The target was a plastocyanin-like domain-containing protein from Rhodococcus: MTNTEPWAVSIDGGKFRFTNATDERAVMVTLQGVGSDYQDAVPAPVNPGESFAVKITGGAGVRINWTTLPTRHHTWVYTR

The starting antibody Fv, numbered sequentially along its heavy (H:) and light (L:) chains, was: VH: QVQLQESGAEVMKPGASVKISCKATGYVSPNAVMEWVKQRPGHGLEWIGEIDLEDLSTYYNEKFKGKATFTADTSSNTAYMQLSSLTSEDSAVYYCARVDEDGVYWGQGTTLTVSS VL: DIELTQSPATLSVTPGDSVSLSCRASQSVDEYLHWYQQKSHESPRLLIKYATQLESGIPSRFSGSGSGTDFTLSINSVETEDFGMYFCQQFLQPPATFGGGTKLEIK

Predicted starting complex, target first:
Amino acid sequence: MTNTEPWAVSIDGGKFRFTNATDERAVMVTLQGVGSDYQDAVPAPVNPGESFAVKITGGAGVRINWTTLPTRHHTWVYTR
Amino acid sequence: QVQLQESGAEVMKPGASVKISCKATGYVSPNAVMEWVKQRPGHGLEWIGEIDLEDLSTYYNEKFKGKATFTADTSSNTAYMQLSSLTSEDSAVYYCARVDEDGVYWGQGTTLTVSS
Amino acid sequence: DIELTQSPATLSVTPGDSVSLSCRASQSVDEYLHWYQQKSHESPRLLIKYATQLESGIPSRFSGSGSGTDFTLSINSVETEDFGMYFCQQFLQPPATFGGGTKLEIK
């Protein structure tokens, strides 16, 4: 049985690290602050088990949006 | 099959704001994103950004942050783009494009003319 | 931003000719590239998805090839309804970007 959360979160220095905990490659990965103007994007696909790190500025967390094949859209909210 | 109908052409003065609508009809998949695209003669196609139609989260191309604002009304299957502080550089055709697992579907385009 | 460079800017041909249109990315976009056709005063129309997959309802004279940074749209035996603009688009990472287009026109 796989992990029900799509992203695993850890601290990487002054950044938050998100690891793809799904079995699908994520593309068009964007981040939007919850309660802030923060916006960011991952400049590469994130394969299963791969990660990215971002410096979240402000707000109560971040919403991560991404696409998997064929063209399914996904949203997940991290609350800090 | 999904069809997208955009609002009609607009003629606006500099400094004004305009709100372009994009209504989806036919079968509408809940898992979709609405993208907005600008086209000017000689400048090709520019991606403005997107709004997730399920949770209404937005992402803007940095070039258009502060210029464009996306909203949507899920009860009417209508997405909106507001353009603020209009200048002549905003004169263009604006497309909505709906992306779901079946394909990419485009509106007919909305021509915006900004002149004094 | 990933830049997509299309060449040639204009391609003048006679119906029946076979042509190839180029799209080059400034960095790899793997297979996350679409091809669109746009006729005068019309919205874009999806032709090829994921670099190589022909969209349903598109004539088989259209084909796409390539991956990574170099992509080609081929039209085998151009027909009169094929004249217009052709754009590539990457959607590996935001902002999604389009090539400048290739105009296919009658000679």
């Amino acid at each position: 049985m796989t992990n029900t959360e799509p992203w695993a979160v850890s601290i990487d220095g002054g950044k938050f690290r998100f690891t793809n905990a799904t079995d699908e490659r994520a593309v068009m990965v964007t981040l939007q602050g919850v309660g802030s103007d923060y916006q960011d994007a991952v400049p590469a696909p994130v394969n299963p088990g791969e990660s990215f790190a971002v410096k979240i500025t402000g707000g109560a967390g971040v919403r991560i949006n991404w696409t998997t094949l064929p063209t399914r859209h996904h949203t997940w909210v991290y609350t800090r | 099959q999904v069809q997208l109908q955009e609002s009609g052409a607009e003629v606006m003065k500099p400094g004004a704001s305009v709100k372009i609508s994009c209504k989806a009809t036919g079968y509408v998949s809940p898992n979709a994103v609405m993208e907005w695209v600008k086209q000017r003669p000689g400048h090709g196609l520019e991606w403005i950004g997107e709004i997730d139609l399920e949770d209404l989260s937005t992402y803007y191309n940095e070039k258009f942050k502060g210029k464009a604002t996306f909203t949507a009304d899920t009860s009417s299957n209508t997405a909106y783009m507001q353009l603020s502080s209009l200048t002549s550089e905003d004169s263009a055709v604006y497309y909505c494009a709906r992306v779901d697992e079946d394909g990419v579907y485009w509106g007919q385009g909305t021509t915006l003319t900004v002149s004094s | 931003d990933i830049e997509l460079t299309q060449s040639p800017a204009t391609l003048s041909v006679t119906p029946g000719d076979s042509v190839s249109l180029s799209c080059r990315a400034s960095q790899s976009v793997d297979e996350y590239l679409h091809w669109y056709q746009q006729k005068s005063h019309e919205s874009p129309r999806l032709l090829i998805k994921y670099a190589t997959q022909l969209e349903s309802g598109i004539p088989s004279r259209f084909s796409g090839s390539g991956s990574g940074t170099d992509f080609t749209l081929s039209i085998n035996s151009v027909e009169t309804e094929d004249f217009g603009m052709y754009f590539c688009q990457q959607f590996l990472q935001p902002p999604a970007t389009f090539g400048g287009g290739t105009k296919l026109e009658i000679k």

All structures and changes in binding described here were predicted by computation, not measured.

## Variant 1: H:N31H and H:Y59A

H:Asn31, in CDR-H1, lay against the target's His73 and hydrogen-bonded to its backbone. H:Tyr59, in CDR-H2, covered Thr30, Gln39 and Ala41 (unprefixed residues belong to the target). Checked in silico, the two replacements looked like a large downgrade. No reliable binding geometry emerged. Removing a broad aromatic ring could have been costly, but the effects of the two replacements could not be separated.

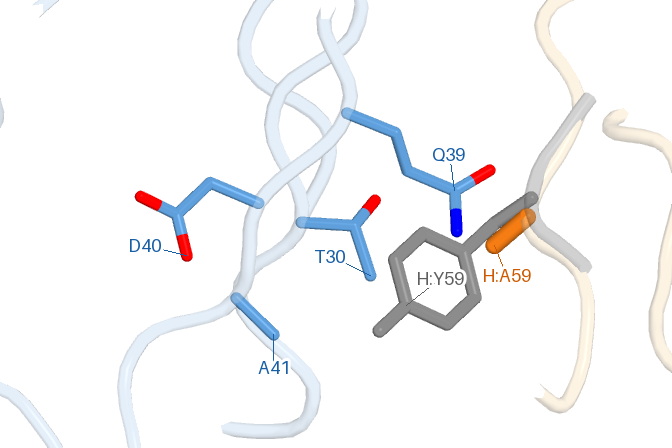
H:Y59A overlaid on the starting pose near Thr30, Gln39, Asp40 and Ala41, with the old side chain gray, the new one orange and target residues blue. These views use one predicted model apiece and draw its polar contacts as dashes; only those that persist from model to model count as bonds in the text.

## Variant 2: H:N31F and L:Q27Y

H:Asn31 touched His73, while L:Gln27, in CDR-L1, had no consistent partner. Once both replacements were in the sequence, predicted affinity was much lower. The complex was too uncertain to assign contacts. Like histidine before it, phenylalanine may have been too bulky for the asparagine's place, although neither was tested alone.

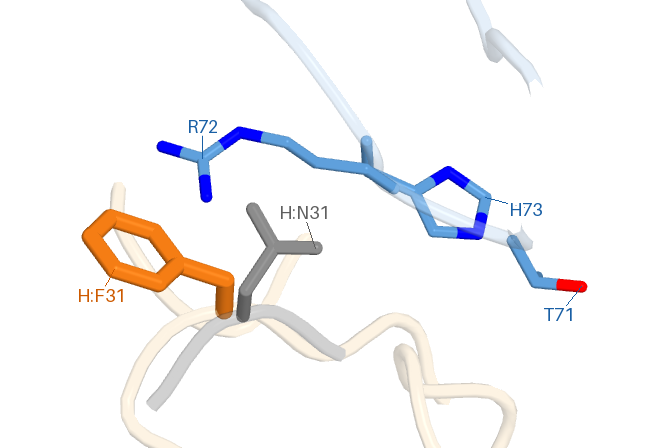
H:N31F beside Thr71, Arg72 and His73.

## Variant 3: H:Y59M

This replacement exchanged the ring lying over Thr30, Gln39 and Ala41 for a flexible, hydrophobic chain. The variant was expected to bind far less tightly than the working design, still the starting antibody. Its placement on the target was uncertain. Hydrophobicity alone apparently did not suffice, perhaps because methionine lacks tyrosine's flat, rigid face.

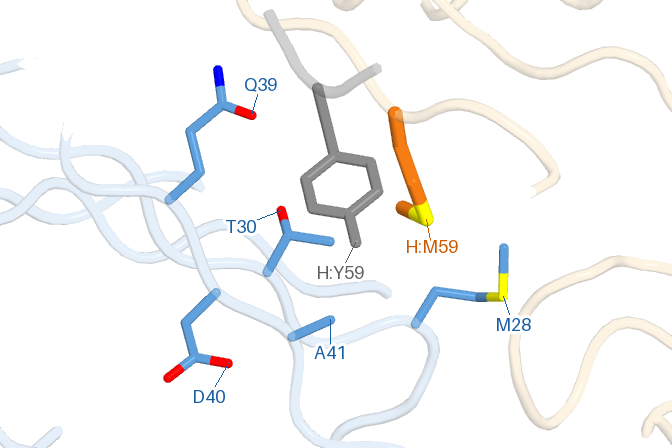
H:Y59M with Met28, Thr30, Gln39, Asp40 and Ala41.

## Variant 4: H:D55K and L:P94K

H:Asp55, in CDR-H2, formed a salt bridge with Arg63 and a hydrogen bond to Thr75. L:Pro94, in CDR-L3, nestled against Met28, Thr30 and Ala41. In simulations, the variant bound far less favorably than the working design. Neither lysine could be placed with confidence. One may have been repelled by Arg63, and the other may have brought a charge into a largely nonpolar patch.

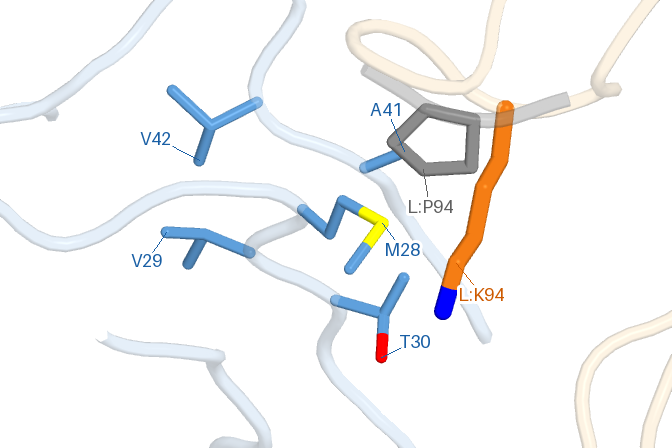
L:P94K near Met28, Val29, Thr30, Ala41 and Val42.

## Variant 5: H:Y59V

Here a small, branched side chain replaced the tyrosine spanning Thr30, Gln39 and Ala41. The computational check indicated a large downgrade. No dependable pose was found. Alanine, methionine and valine had all removed the ring, and their shared outcome suggested that this stretch of strand surface needed its breadth.

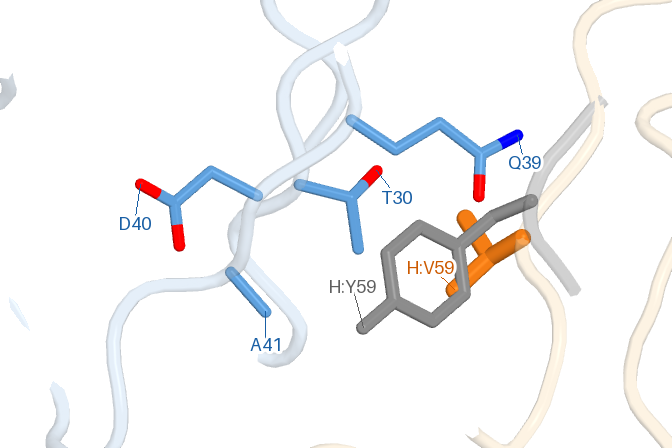
H:Y59V facing Thr30, Gln39, Asp40 and Ala41.

## Variant 6: H:V33N and H:S57Q

H:Val33, in CDR-H1, rested against His73, and H:Ser57, in CDR-H2, hydrogen-bonded to Asn65. With both replacements in place, modelled affinity fell sharply. The new contacts remained unresolved. Asparagine may have been a poorer partner for the histidine ring, or glutamine too long to reproduce serine's close hydrogen bond.

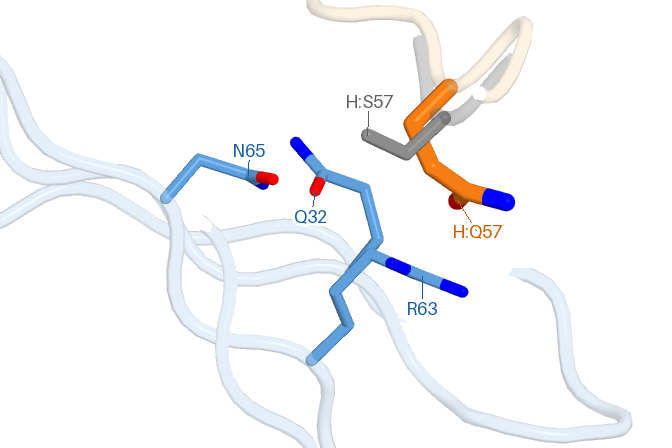
H:S57Q among Gln32, Arg63 and Asn65.

## Variant 7: H:A32S

H:Ala32, in CDR-H1, only grazed His73, and serine added a single hydroxyl. The variant was predicted to bind less tightly than the working design, though the drop was milder than the earlier ones. Its pose was unreliable, and so marginal an original contact did not explain the loss.

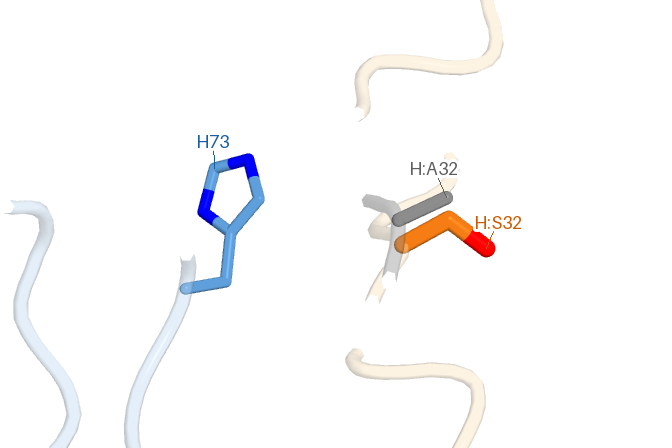
H:A32S next to His73.

## Variant 8: H:S57D and L:P94R

These replacements put charges in place of the serine bonded to Asn65 and the proline touching Met28, Thr30 and Ala41. The simulated variant bound much less favorably than the working design. It yielded no trustworthy arrangement. Arginine, like lysine, plausibly fitted the proline's compact site badly, but both times a second replacement could have been responsible.

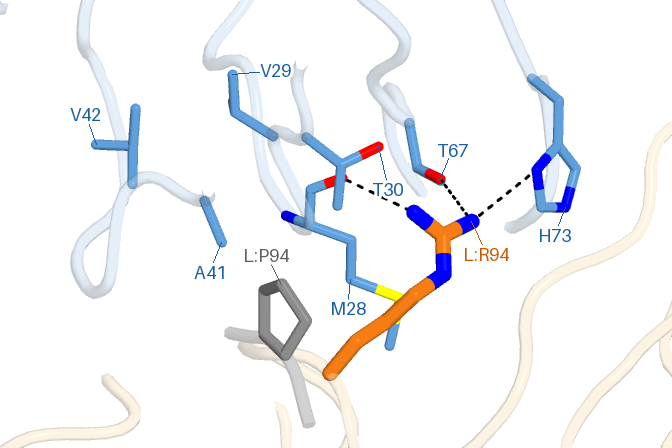
L:P94R with surrounding residues including Met28, Thr30, Ala41 and Val42.

## Variant 9: H:V99Q and L:Q93Y

H:Val99, in CDR-H3, hydrogen-bonded to His73 through its own backbone, and L:Gln93, in CDR-L3, touched Pro43. Checked in silico, the pair looked like an upgrade, and it became the working design.

H:Gln99 kept the backbone bond and added contact with Thr71 and His73, while L:Tyr93 lay against Pro43. Elsewhere, H:Asp52 gained a hydrogen bond to Asn65. Glutamine's longer reach and the favorable stacking of aromatic rings on proline were both plausible contributors.

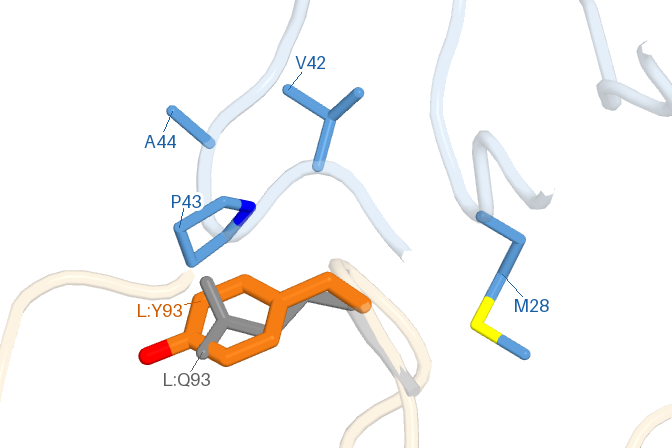
L:Q93Y near Met28, Val42, Pro43 and Ala44.

## Variant 10: H:D55N and L:A96L

H:Asp55 still paired with Arg63 and bonded to Thr75, while L:Ala96, in CDR-L3, just brushed Met28. Once these replacements were added, predicted affinity was far lower. No convincing complex formed in the model. Asparagine removed a charge and leucine may have crowded the space near Met28, so the result did not establish that the salt bridge was essential.

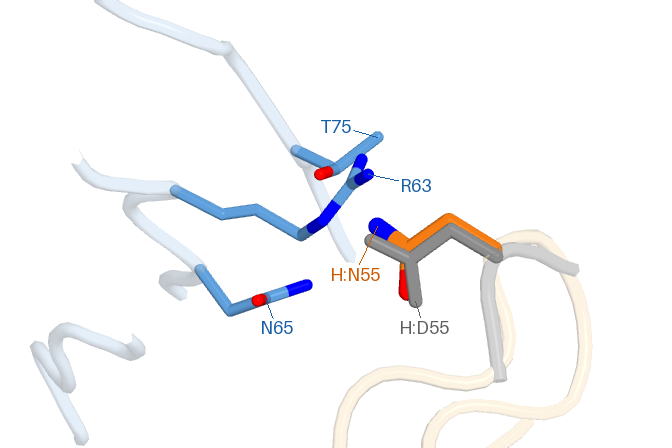
H:D55N overlaid on the working design's pose beside Arg63, Asn65 and Thr75.

## Variant 11: L:D30G

L:Asp30, in CDR-L1, formed a salt bridge with Arg25 in a target loop. The glycine variant was expected to bind much less tightly than the working design. Its docking was uncertain. Losing the charge pair was the simplest explanation, although glycine could also have loosened the antibody loop.

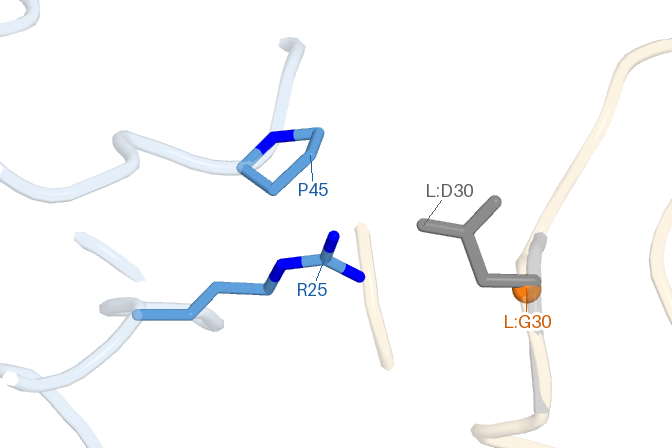
L:D30G overlaid on the working design's pose near Arg25 and Pro45.

## Variant 12: L:D30Y

The same partner of Arg25 was now replaced by tyrosine, whose ring can stack against arginine. In simulations, this variant bound far less favorably than the working design. Its contacts could not be established. With both a tiny and a large neutral residue faring poorly, the missing negative charge became the likelier cause.

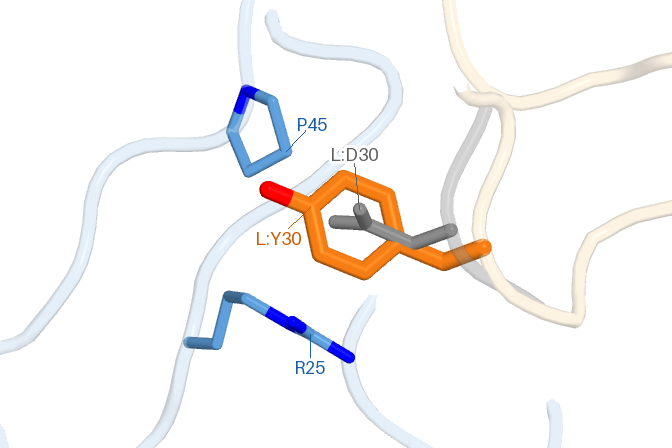
L:D30Y beside Arg25 and Pro45.

## Variant 13: H:D55T and H:D102L

H:Asp55 engaged Arg63 and Thr75, whereas H:Asp102, in CDR-H3, had no persistent target contact. The computational check showed an upgrade, and both replacements entered the working design.

H:Thr55 sat against Arg63 and Thr75 without the salt bridge or hydrogen bond, and H:Leu102 still had no steady partner. H:Ser57 and H:Thr58 gained hydrogen bonds to Gln32, L:Tyr32 regained contact with Leu69, and H:Asp52 lost its bond to Asn65. Threonine may have let CDR-H2 settle differently, or leucine may have helped indirectly. Either way, the Arg63 salt bridge was dispensable in this combination.

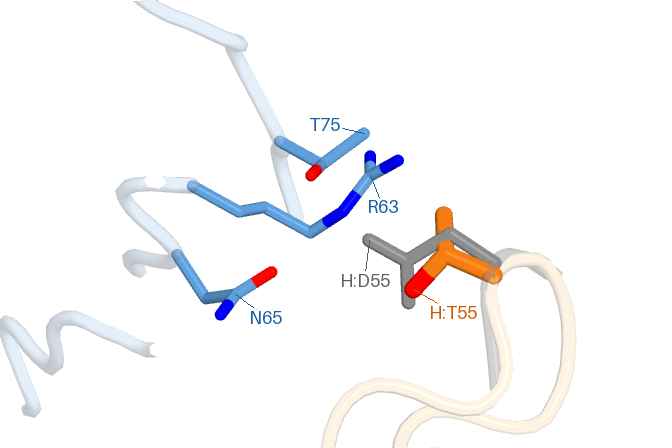
H:D55T with Arg63, Asn65 and Thr75.

## Variant 14: H:T55V and L:D30P

H:Thr55 leaned on Arg63 and Thr75, and L:Asp30 still paired with Arg25. With valine and proline in their places, modelled affinity was much lower. H:Val55 preserved both contacts, but L:Pro30 scarcely reached Arg25. The lost salt bridge was the stronger suspect, consistent with the glycine and tyrosine variants, though a cost from valine could not be excluded.

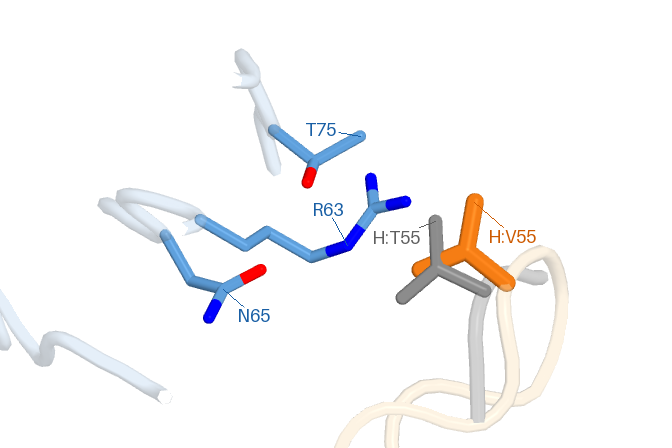
H:T55V against Arg63, Asn65 and Thr75.

## Variant 15: H:D52Y

H:Asp52, in CDR-H2, now made only glancing contact with Asn65 and His73. The tyrosine variant was predicted to bind more tightly than the working design, and it was carried forward.

H:Tyr52 pressed against Asn65. H:Thr58 recovered its backbone hydrogen bond to Gln32, while L:Pro94 lost touch with Thr30. The ring probably filled space that the short aspartate had left open, and it may also have avoided the cost of burying an unpaired charge.

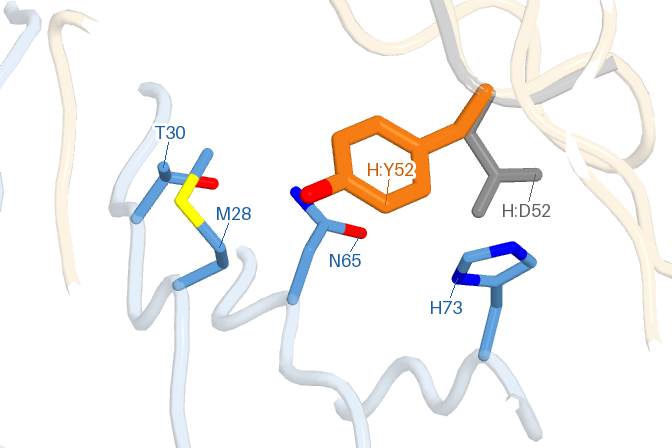
H:D52Y among Met28, Thr30, Asn65 and His73.

## Variant 16: H:L56G

H:Leu56, in CDR-H2, had no lasting contact with the target. In simulations, the glycine variant bound about as favorably as the working design, which was kept unchanged. Glycine made no steady contact either, suggesting that this side chain contributed little despite its well-engaged neighbors.

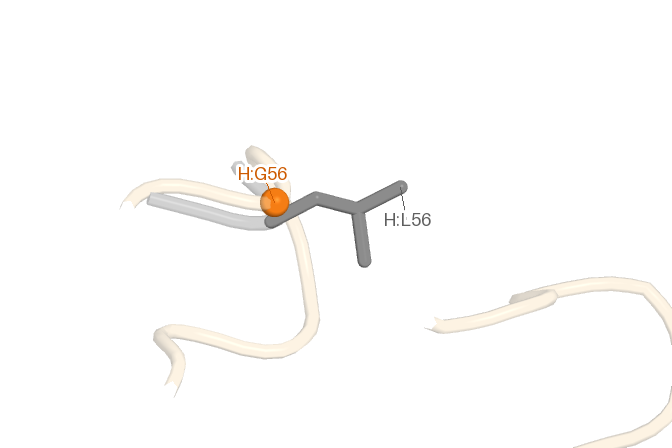
H:L56G, with no target residue close enough to be drawn.

## What the predictions favored

The best design was variant 15, carrying H:D52Y, H:D55T, H:V99Q, H:D102L and L:Q93Y. It had a confidently modelled interface and was predicted to bind far better than the starting antibody.

Its sequence was: VH: QVQLQESGAEVMKPGASVKISCKATGYVSPNAVMEWVKQRPGHGLEWIGEIYLETLSTYYNEKFKGKATFTADTSSNTAYMQLSSLTSEDSAVYYCARQDELGVYWGQGTTLTVSS VL: DIELTQSPATLSVTPGDSVSLSCRASQSVDEYLHWYQQKSHESPRLLIKYATQLESGIPSRFSGSGSGTDFTLSINSVETEDFGMYFCQQFLYPPATFGGGTKLEIK

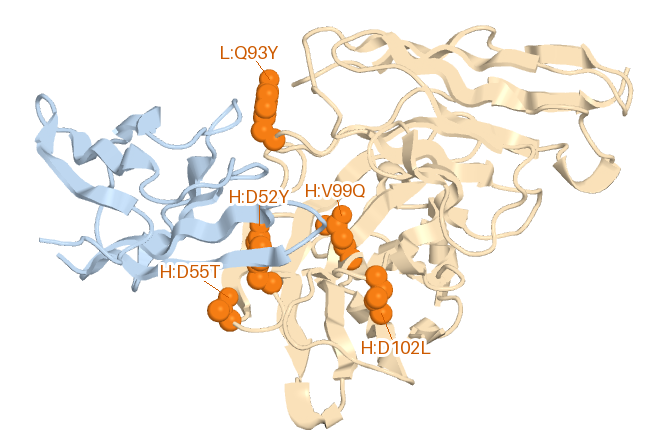
The whole final complex, with the target pale blue, the binder pale orange and side chains differing from the start as orange spheres.

The clearest preferences came from single replacements. The predictions favored an acidic residue at L:30 opposite Arg25, a broad aromatic ring at H:59 across Thr30, Gln39, Asp40 and Ala41, tyrosine at H:52 against Asn65, and alanine over serine at H:32.

Paired replacements gave more tentative support to glutamine at H:99 beside His73, tyrosine at L:93 over Pro43 and Ala44, and a compact, neutral threonine at H:55 against Arg63 and Thr75. They also suggested keeping H:Asn31 and H:Val33 at His73, H:Ser57 bonded to Gln32 and Asn65, and L:Pro94 against Met28 and Ala41. H:Trp47, H:Thr58, H:Tyr60, L:Tyr32, L:Tyr50 and L:Leu92 carried the rest of the interface but were never varied.

The predictions argued most firmly against removing the charge at L:30 or the ring at H:59. With less certainty, they also disfavored bulky rings at H:31 and long, positively charged side chains at H:55 or L:94.